# Redesigning a three-helix minibinder against a DUF4219 domain-containing protein

The target is a DUF4219 domain-containing protein from *Puccinia striiformis*.

Target sequence: MADYEAQTGKTNIPLLMETNFLQWSLRMLAYLRHLALSKYVLEPPLLGLAGAAAAAVATKHAEVVHILMNHIHETVFKTVVTPDIAEDPHAIWESIQSRFASASVNNKGRVWLRFM

Starting binder sequence: DDDDDDDSYTYFLYFFRFFIKALKRAAKKSADDPDDRAKALKIIYKKFKKFLKKNKDKFNSRYLEFFKFFAKKLKKLIDALDDELDD

The two are predicted to dock like this:
């Protein structure tokens, strides 16, 4: 059922599957940089925020999580996203990197990520 | 064995889109008035729980756990805002 382009309608980012991690990662980061949202996956969340600041950051986090989830195939989603990290785009991003670094020939996947 | 079908995941993503839109609306209200922000989040929380209760048969147990967790996090944010608004 998943139709990668039909689900988003506006990106050339495929749904994340076992076979396309490197392409997905490069295109997703480029997309997030274009939107000025890449820091929410590359940097850990700020701690200790309260009130209005916490609400504003939560909105940005939720927006980035929504982007990520719309580009993750269901079969992969089960292996990388758990409820306790679902509000944290950095944790989701790290889970994805860890899953595919563990499941693939590690040298290919880890080298290009370090140049970012 | 609880292999997700396309409908369950699709409903999950659709609901999450609705939740994001509601959070964006609440963030706009919080810029105007902190009391309105708390009221908006309480409305979102009530709608979220009502939607989940009405549609729980459309989700497998894995996605129901996500919704329970989101409800818990939203309630924590509301409680923190209510503490800030106490006299």
């Amino acid at each position: 059922m998943a139709d990668y382009e039909a689900q988003t309608g506006k990106t050339n980012i495929p749904l994340l599957m076992e076979t396309n991690f490197l392409q997905w990662s490069l295109r997703m980061l480029a997309y997030l940089r274009h939107l000025a949202l890449s820091k929410y996956v590359l940097e850990p969340p700020l701690l200790g925020l309260a009130g209005a600041a916490a609400a504003a950051v939560a909105t940005k986090h939720a927006e980035v999580v929504h982007i990520l989830m719309n580009h993750i195939h269901e079969t992969v989603f089960k292996t990388v996203v758990t409820p306790d990290i679902a509000e944290d785009p950095h944790a989701i991003w790290e889970s994805i990197q860890s899953r595919f670094a563990s499941a693939s020939v590690n040298n290919k996947g880890r080298v290009w990520l370090r140049f970012m | 064995d609880d292999d997700d079908d396309d409908d369950s995941y699709t409903y999950f993503l659709y609901f999450f889109r609705f939740f994001i839109k509601a959070l964006k609306r609440a963030a706009k209200k919080s810029a105007d008035d902190p009391d309105d922000r708390a009221k908006a989040l309480k409305i979102i929380y009530k709608k979220f729980k009502k939607f989940l209760k009405k549609n729980k048969d459309k989700f497998n147990s894995r996605y129901l756990e996500f919704f329970k967790f989101f409800a818990k996090k939203l309630k924590k944010l509301i409680d923190a805002l209510d503490d800030e608004l106490d006299d």

Every structure and every outcome described here comes from computation, not from a laboratory measurement.

## D6E, R62L, Y63H

The first mutant changes three binder residues of the starting design. D6, on helix 1, sits near the target's E74, and both are negatively charged. On helix 3, R62 lies against the target's K78 and Y63 against its F77. The changes lengthen the acid at 6, put a greasy leucine at 62 and a smaller, more polar ring at 63.

This mutant is a poorer predicted binder than the starting design, which remains the best design so far. The model gives no dependable pose, so no new contacts can be read. One likely weakness is that D6E keeps a negative charge near E74.

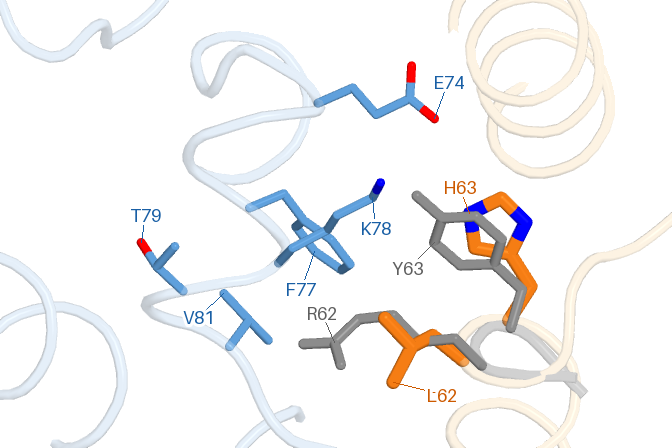
Close-up of R62L and Y63H, with the variant laid onto the earlier design's pose: old side chains gray, new ones orange, and target residues E74, F77, K78, T79 and V81 blue. Here and below, any dashes link polar atoms that lie close in one sampled model; the text goes by what most predictions agree on, which may be fewer bonds.

## Y9F, K24M, F69K, L77V

On helix 1, the binder's Y9 hydrogen-bonds to the backbone of the target's M69 and I72 and touches E74 and F77, while K24 forms a salt bridge with E63. On helix 3, F69 rests on P83 and D84, and L77 on A54. Phenylalanine, methionine, lysine and valine replace them.

The mutant is predicted to bind worse than the starting design, which stays in place. Again the binding pose is too uncertain to show what the new residues touch. Phenylalanine lacks tyrosine's hydroxyl, so Y9F probably gives up the hydrogen bonds at that position.

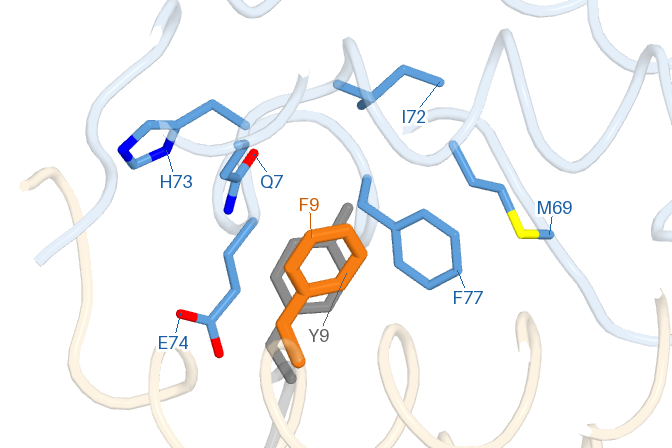
Close-up of Y9F, with the variant laid onto the earlier design's pose, and target residues Q7, M69, I72, H73, E74 and F77.

## F12W, R62Y, Y63I, E65V

F12, on helix 1 of the binder, touches the target's M69 and F77. The other three changes are on helix 3, where R62 meets K78, Y63 meets F77, and E65 only grazes P83. Here 12 gains a larger ring, 62 gains a ring, 63 loses one, and 65 loses its charge.

This mutant comes out behind in the prediction, and the starting design is kept. No reliable pose emerges. A plausible factor is Y63I, which takes an aromatic ring away from the target's F77, but the four changes cannot be separated.

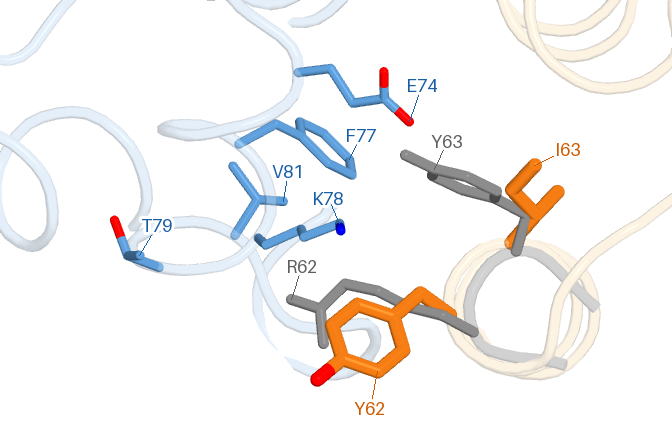
Close-up of R62Y and Y63I, with the variant laid onto the earlier design's pose, and target residues E74, F77, K78, T79 and V81.

## Y9K, R62Y

Two changes are made to the starting design. The binder's Y9 holds the backbone of M69 and I72 and lies against E74 and F77; it becomes lysine. R62, beside the target's K78, becomes tyrosine.

This mutant is predicted to bind better and becomes the best design so far, carrying both changes forward. K9 keeps the hydrogen bond to the backbone of I72 and the contacts with E74 and F77. Y62 touches F77 and K78 and hydrogen-bonds to the backbone of V81. Elsewhere, D6 now touches E74, and L13 gains contact with N70 and a hydrogen bond from its own backbone to H66, while F12 loses F77 and A27 loses T59. Placing a positive lysine beside the negative E74 may well help.

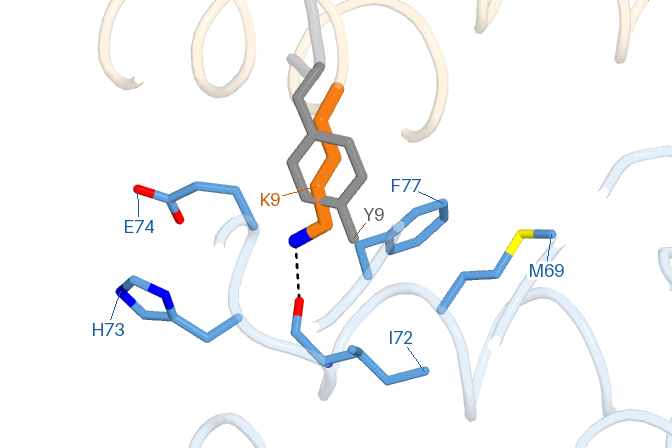
Close-up of Y9K, with target residues M69, I72, H73, E74 and F77.

## D6H, L13Q, R17L

All three changes fall on the binder's helix 1. D6 touches the target's E74 despite the like charges. L13 lies on M69 and N70, with its backbone hydrogen-bonded to H66, and R17 rests on H66. The changes remove the acid at 6, make 13 polar and strip the charge from 17.

The mutant is expected to be a far weaker binder, so the best design so far is unchanged. Its pose cannot be trusted. Polar glutamine is probably a poor substitute for leucine against the greasy side chain of M69.

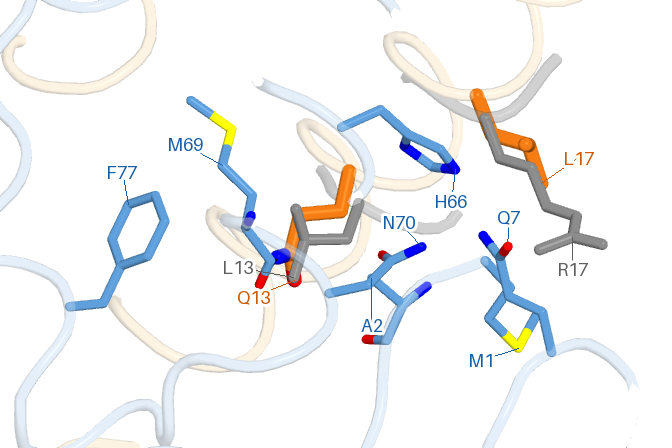
Close-up of L13Q and R17L, with target residues M1, A2, Q7, H66, M69, N70 and F77.

## L23V, E65F, F69N

L23, on helix 1 of the binder, makes only slight contact with the target's T59 and A62. On helix 3, E65 touches P83, and F69 covers P83, D84 and E87. The mutant trims 23, places a ring at 65 and removes one at 69.

It is predicted to bind far worse, and nothing is carried forward. The model does not settle on a pose. Asparagine is smaller and more polar than phenylalanine, so F69N probably loses nonpolar contact with P83.

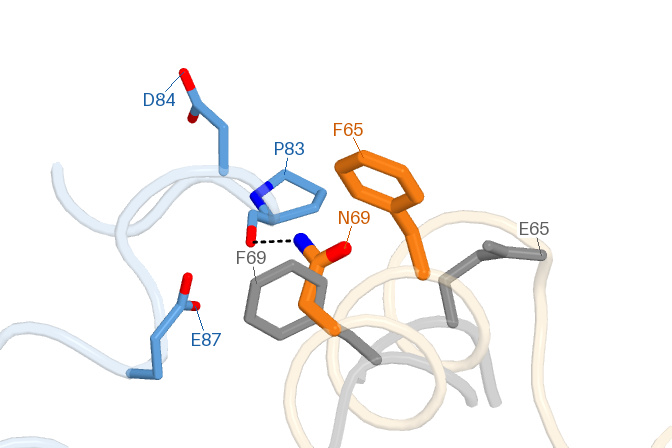
Close-up of F69N and E65F, with target residues P83, D84 and E87.

## L13M, F16T, E65Y

On the binder's helix 1, L13 touches the target's M69 and N70 and bonds to H66 through its backbone, while F16 lies across V65, H66 and M69. E65, on helix 3, meets P83. Methionine, threonine and tyrosine take their places.

The three changes together are predicted to impair binding greatly, and the best design so far stands. There is no trustworthy pose to inspect. F16T swaps a large aromatic side chain for a small one, which likely leaves much of that surface uncovered.

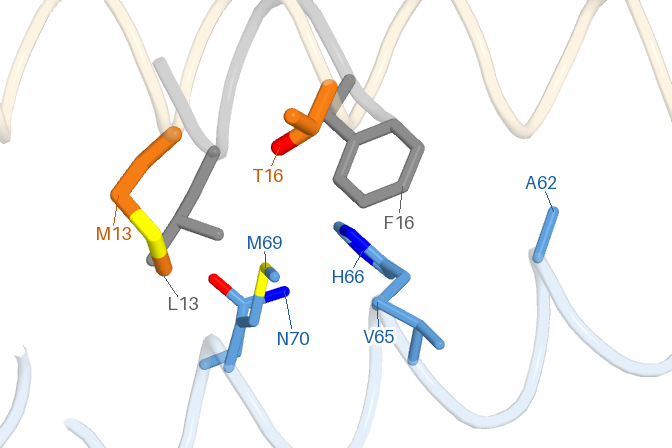
Close-up of L13M and F16T, with target residues A62, V65, H66, M69 and N70.

## Y11R, I20V, K24I

These changes are again on the binder's helix 1. Y11 has no steady contact with the target. I20 touches A62, E63 and H66, and K24 touches E63 and forms a salt bridge with it. Position 11 gains a charge, 20 gets slightly smaller, and 24 trades its charge for a greasy side chain.

The mutant comes out ahead in the prediction, so all three changes join the best design so far. R11 still makes no steady contact, V20 keeps all three of its neighbors, and I24 still touches E63 but without the salt bridge. These contacts do not explain the gain.

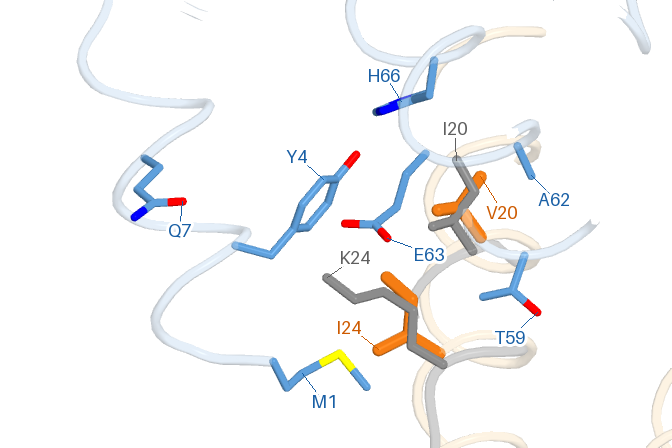
Close-up of I20V and K24I, with target residues M1, Y4, Q7, T59, A62, E63 and H66.

## Y62D, K73P

Both changes are on the binder's helix 3. Y62 touches the target's F77 and K78 and hydrogen-bonds to the backbone of V81. K73 forms a salt bridge with E87. Aspartate and proline replace them.

This is a far poorer predicted binder, and the best design so far does not change. The pose is unreliable. Proline fits badly inside a helix, so K73P may disturb helix 3 itself as well as removing the charge that pairs with E87.

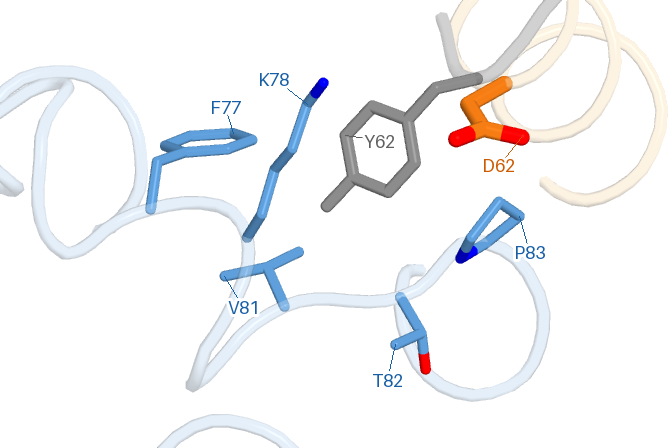
Close-up of Y62D, with the variant laid onto the earlier design's pose, and target residues F77, K78, V81, T82 and P83.

## R17K, I24T, F66L, F70L

On helix 1 of the binder, R17 touches the target's H66 and I24 touches E63. On helix 3, F66 reaches M69, V81, T82, P83 and A86, and F70 touches A86. The mutant keeps the charge at 17, makes 24 polar and replaces two aromatic rings with leucine.

It is predicted to bind worse, so these changes are dropped. This time the contacts can be read: K17 still meets H66, T24 moves to T59, L70 touches E87 instead of A86, and L66 keeps only P83. Leucine's smaller side chain probably cannot cover what F66 covers.

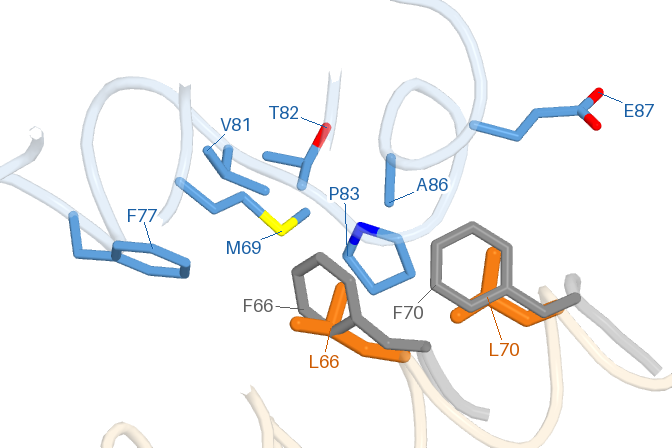
Close-up of F66L and F70L, with target residues M69, F77, V81, T82, P83, A86 and E87.

## Y62F, E65K, K73F

Three changes fall on the binder's helix 3. Y62 contacts F77 and K78 and bonds to the backbone of the target's V81, E65 touches P83, and K73 pairs with E87. The mutant removes the hydroxyl at 62, reverses the charge at 65 and puts a ring at 73.

The mutant is expected to be a much weaker binder, and the best design so far is retained. The binder now sits elsewhere on the target: F62 touches L29, A30 and R33, K65 lies near the like-charged R33, and F73 meets F21, F100, A101 and W112. Losing both the tyrosine hydroxyl and the lysine charge may weaken its hold on the original site.

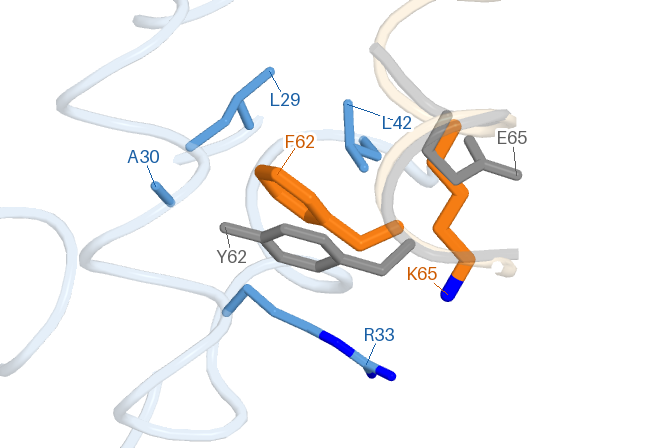
Close-up of Y62F and E65K, with the old binder laid onto the new pose, and target residues L29, A30, R33 and L42.

## R17N, K21Y, A27L

On the binder's helix 1, R17 rests on the target's H66, K21 forms a salt bridge with E5, and A27 just reaches T59. They become asparagine, tyrosine and leucine.

The result is a far poorer predicted binder, and none of the changes is kept. New contacts do form: N17 hydrogen-bonds to H66 and N70, Y21 hydrogen-bonds to H66, and L27 touches T59. Yet F12 loses M69, L13 loses N70 and F16 loses V65. K21Y also removes the positive charge that paired with E5, a likely part of the cost.

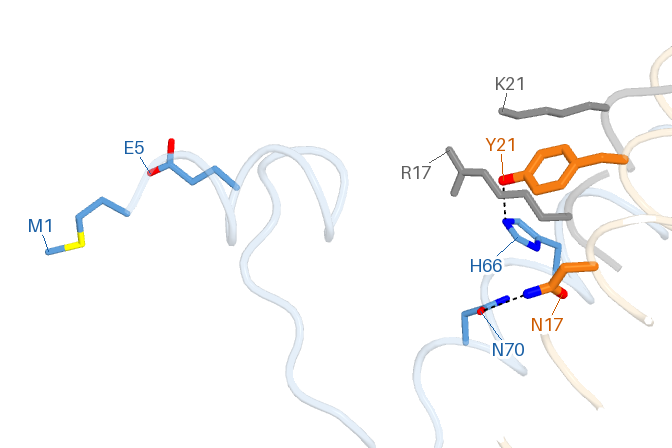
Close-up of R17N and K21Y, with target residues M1, E5, H66 and N70.

## D5E, R17K, E65A

On helix 1, the binder's D5 forms a salt bridge with the target's K78, and R17 touches H66. On helix 3, E65 touches P83. The first two changes preserve charge, and the third removes it along with most of the side chain.

This mutant is a better predicted binder and becomes the best design so far, with all three changes. E5 keeps the salt bridge and adds closer contact with K78, K17 stays on H66, and A65 stays on P83. Alanine may suit the nonpolar proline better than a charged glutamate, though the gain belongs to the group.

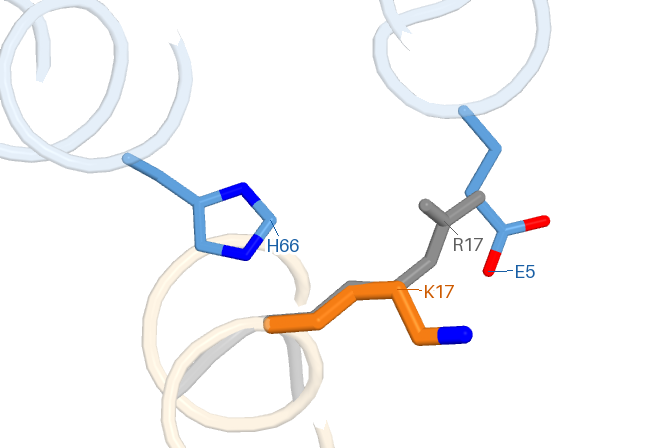
Close-up of R17K, with target residues E5 and H66.

## D1I, L81F

D1, in the loop at the start of the binder, has no steady contact with the target. L81, near the end of helix 3, touches G51 and A52. Isoleucine and phenylalanine replace them.

The mutant is predicted to bind worse, leaving the best design so far as it was. I1 remains without steady contact. F81 adds A55 to its neighbors and K73 touches E87, but the binder's E84 loses A50 and its hydrogen bond to the backbone of G51. The bulkier ring may be crowding this end of the interface.

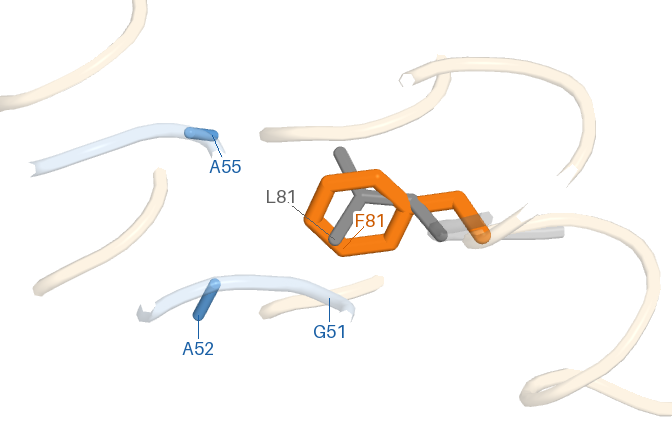
Close-up of L81F, with target residues G51, A52 and A55.

## V20L, I24Y, Y62W

On the binder's helix 1, V20 touches the target's A62, E63 and H66, and I24 touches E63. On helix 3, Y62 meets F77, K78 and P83 and hydrogen-bonds to the backbone of V81. Each change installs a larger side chain.

Together they are predicted to impair binding severely, and the best design so far holds. No firm pose is available. Added bulk at three contact positions is a reasonable suspect, but nothing shows which one matters most.

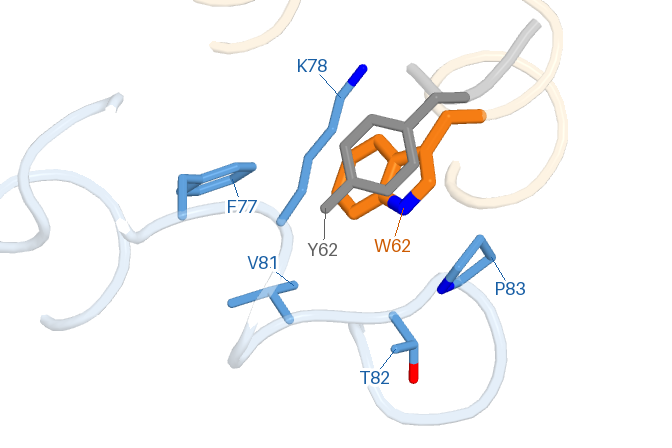
Close-up of Y62W, with target residues F77, K78, V81, T82 and P83.

## F12Q, K73R

F12, on helix 1 of the binder, lies on the target's M69. K73, on helix 3, has only marginal contact with A58 and E87. Glutamine replaces the ring, and arginine keeps the positive charge.

The mutant comes out far behind in the prediction, so both changes are discarded. Where the new side chains would settle is unclear. The polar glutamine probably makes a poorer partner for M69 than phenylalanine does.

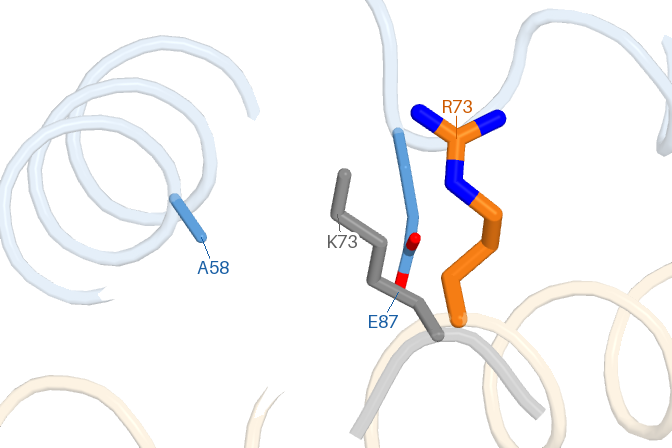
Close-up of K73R, with target residues A58 and E87.

## D6A, F16H, A27V, K28E

All four changes are on the binder's helix 1. D6 touches the target's E74, a like charge, and F16 covers V65, H66 and M69. A27 and K28 have no steady contact. The mutant removes the acid at 6, puts a smaller, polar ring at 16, enlarges 27 and reverses the charge at 28.

It is predicted to bind better, and all four changes enter the best design so far. A6 still touches E74, H16 hydrogen-bonds to H66, V27 reaches A55 and T59, and E28 comes just within reach of M1. K17 gains a salt bridge with E5, and L23 and I24 gain T59, while V20 loses E63 and F70 loses A86. Removing the repulsion between D6 and E74 may contribute, although D6H removed it too, in a group that fared badly.

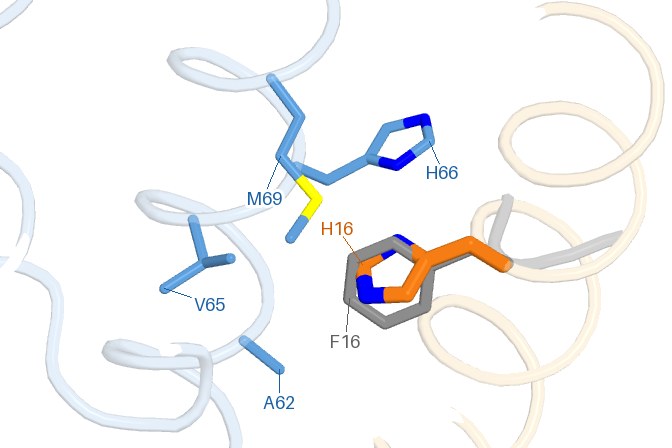
Close-up of F16H, with target residues A62, V65, H66 and M69.

## F12H, V20M, A65F

The binder's F12 and V20, on helix 1, touch the target's M69 and A62. A65, on helix 3, touches P83. Histidine, methionine and phenylalanine replace them.

The mutant is expected to be a far weaker binder, and the best design so far remains. The model offers no pose worth interpreting. Histidine is more polar than phenylalanine, so F12H probably suits M69 less well.

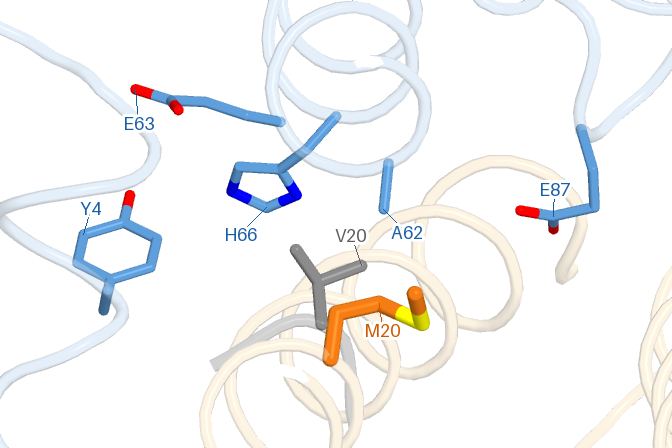
Close-up of V20M, with target residues Y4, A62, E63, H66 and E87.

## Y45H, D86A

Y45, on helix 2 of the binder, and D86, on helix 3, both lack steady contact with the target. One becomes histidine and the other alanine.

The mutant is predicted to bind about as well as the best design so far, which is therefore kept without these changes. H45 and A86 make no steady contact either, and the only listed loss is K17's contact with the target's E5. Positions that face away from the target would be expected to matter little to binding.

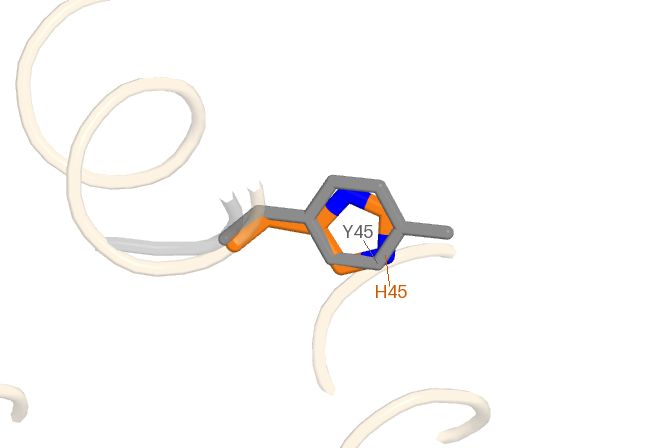
Close-up of Y45H, where no target residue is close enough to be drawn.

## The best design overall

The best design is the mutant that added D6A, F16H, A27V and K28E to the earlier gains. Compared with the start, it also carries D5E, Y9K, Y11R, R17K, I20V, K24I, R62Y and E65A. It is a far better predicted binder than the starting design, with a confidently modelled interface.

Final binder sequence: DDDDEADSKTRFLYFHKFFVKALIRAVEKSADDPDDRAKALKIIYKKFKKFLKKNKDKFNSYYLAFFKFFAKKLKKLIDALDDELDD

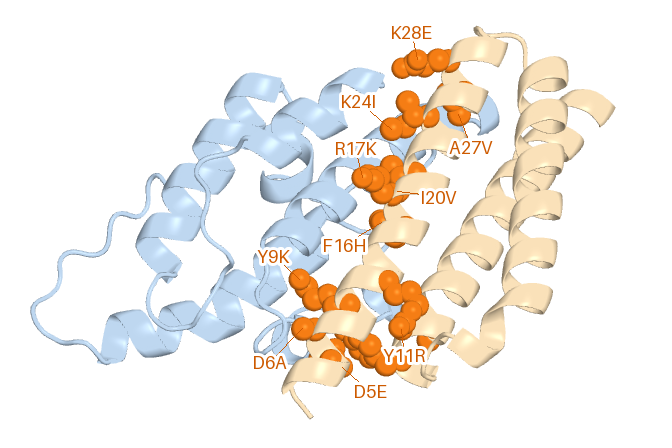
The whole final complex, with the target pale blue, the binder pale orange, and the side chains that differ from the start shown as orange spheres.

## What this target wants from a binder

Two binder helices carry most of the predicted interface. Because every mutant combines changes, these lessons describe what the predictions favor, not proven effects of single residues.

On helix 1, the predictions favor large nonpolar side chains at 12 and 13, facing the target's M69. Every replacement tried there, F12W, F12Q, F12H, L13Q and L13M, belongs to a losing group. Lysine suits 9, beside E74, and positive charge suits 17 and 21, near E5. R17K appears in both a losing and a winning group, so it is tolerated rather than clearly helpful. Histidine is accepted at 16, where it bonds to H66, while threonine is not supported. Compact valine fits 20 and 27, and isoleucine fits 24 even without a salt bridge to E63.

On helix 3, tyrosine looks best at 62, where it meets F77 and K78 and bonds to the backbone of V81; aspartate, phenylalanine and tryptophan all appear in groups that fare far worse. Aromatic rings at 66 and 69 cover the region around P83, and small alanine suits 65 between them. Lysine at 73 lies near E87, and leucine at 77 and 81 meets the small residues A54, A55, G51 and A52. On helix 2, the unchanged R37 adds a hydrogen bond to the backbone of A52.

The predictions advise against polar replacements at the nonpolar contacts, extra bulk at 20, 65 or 81, proline within helix 3, and an acid at 6 near E74. Positions without target contact, such as 45 and 86, seem freer to vary.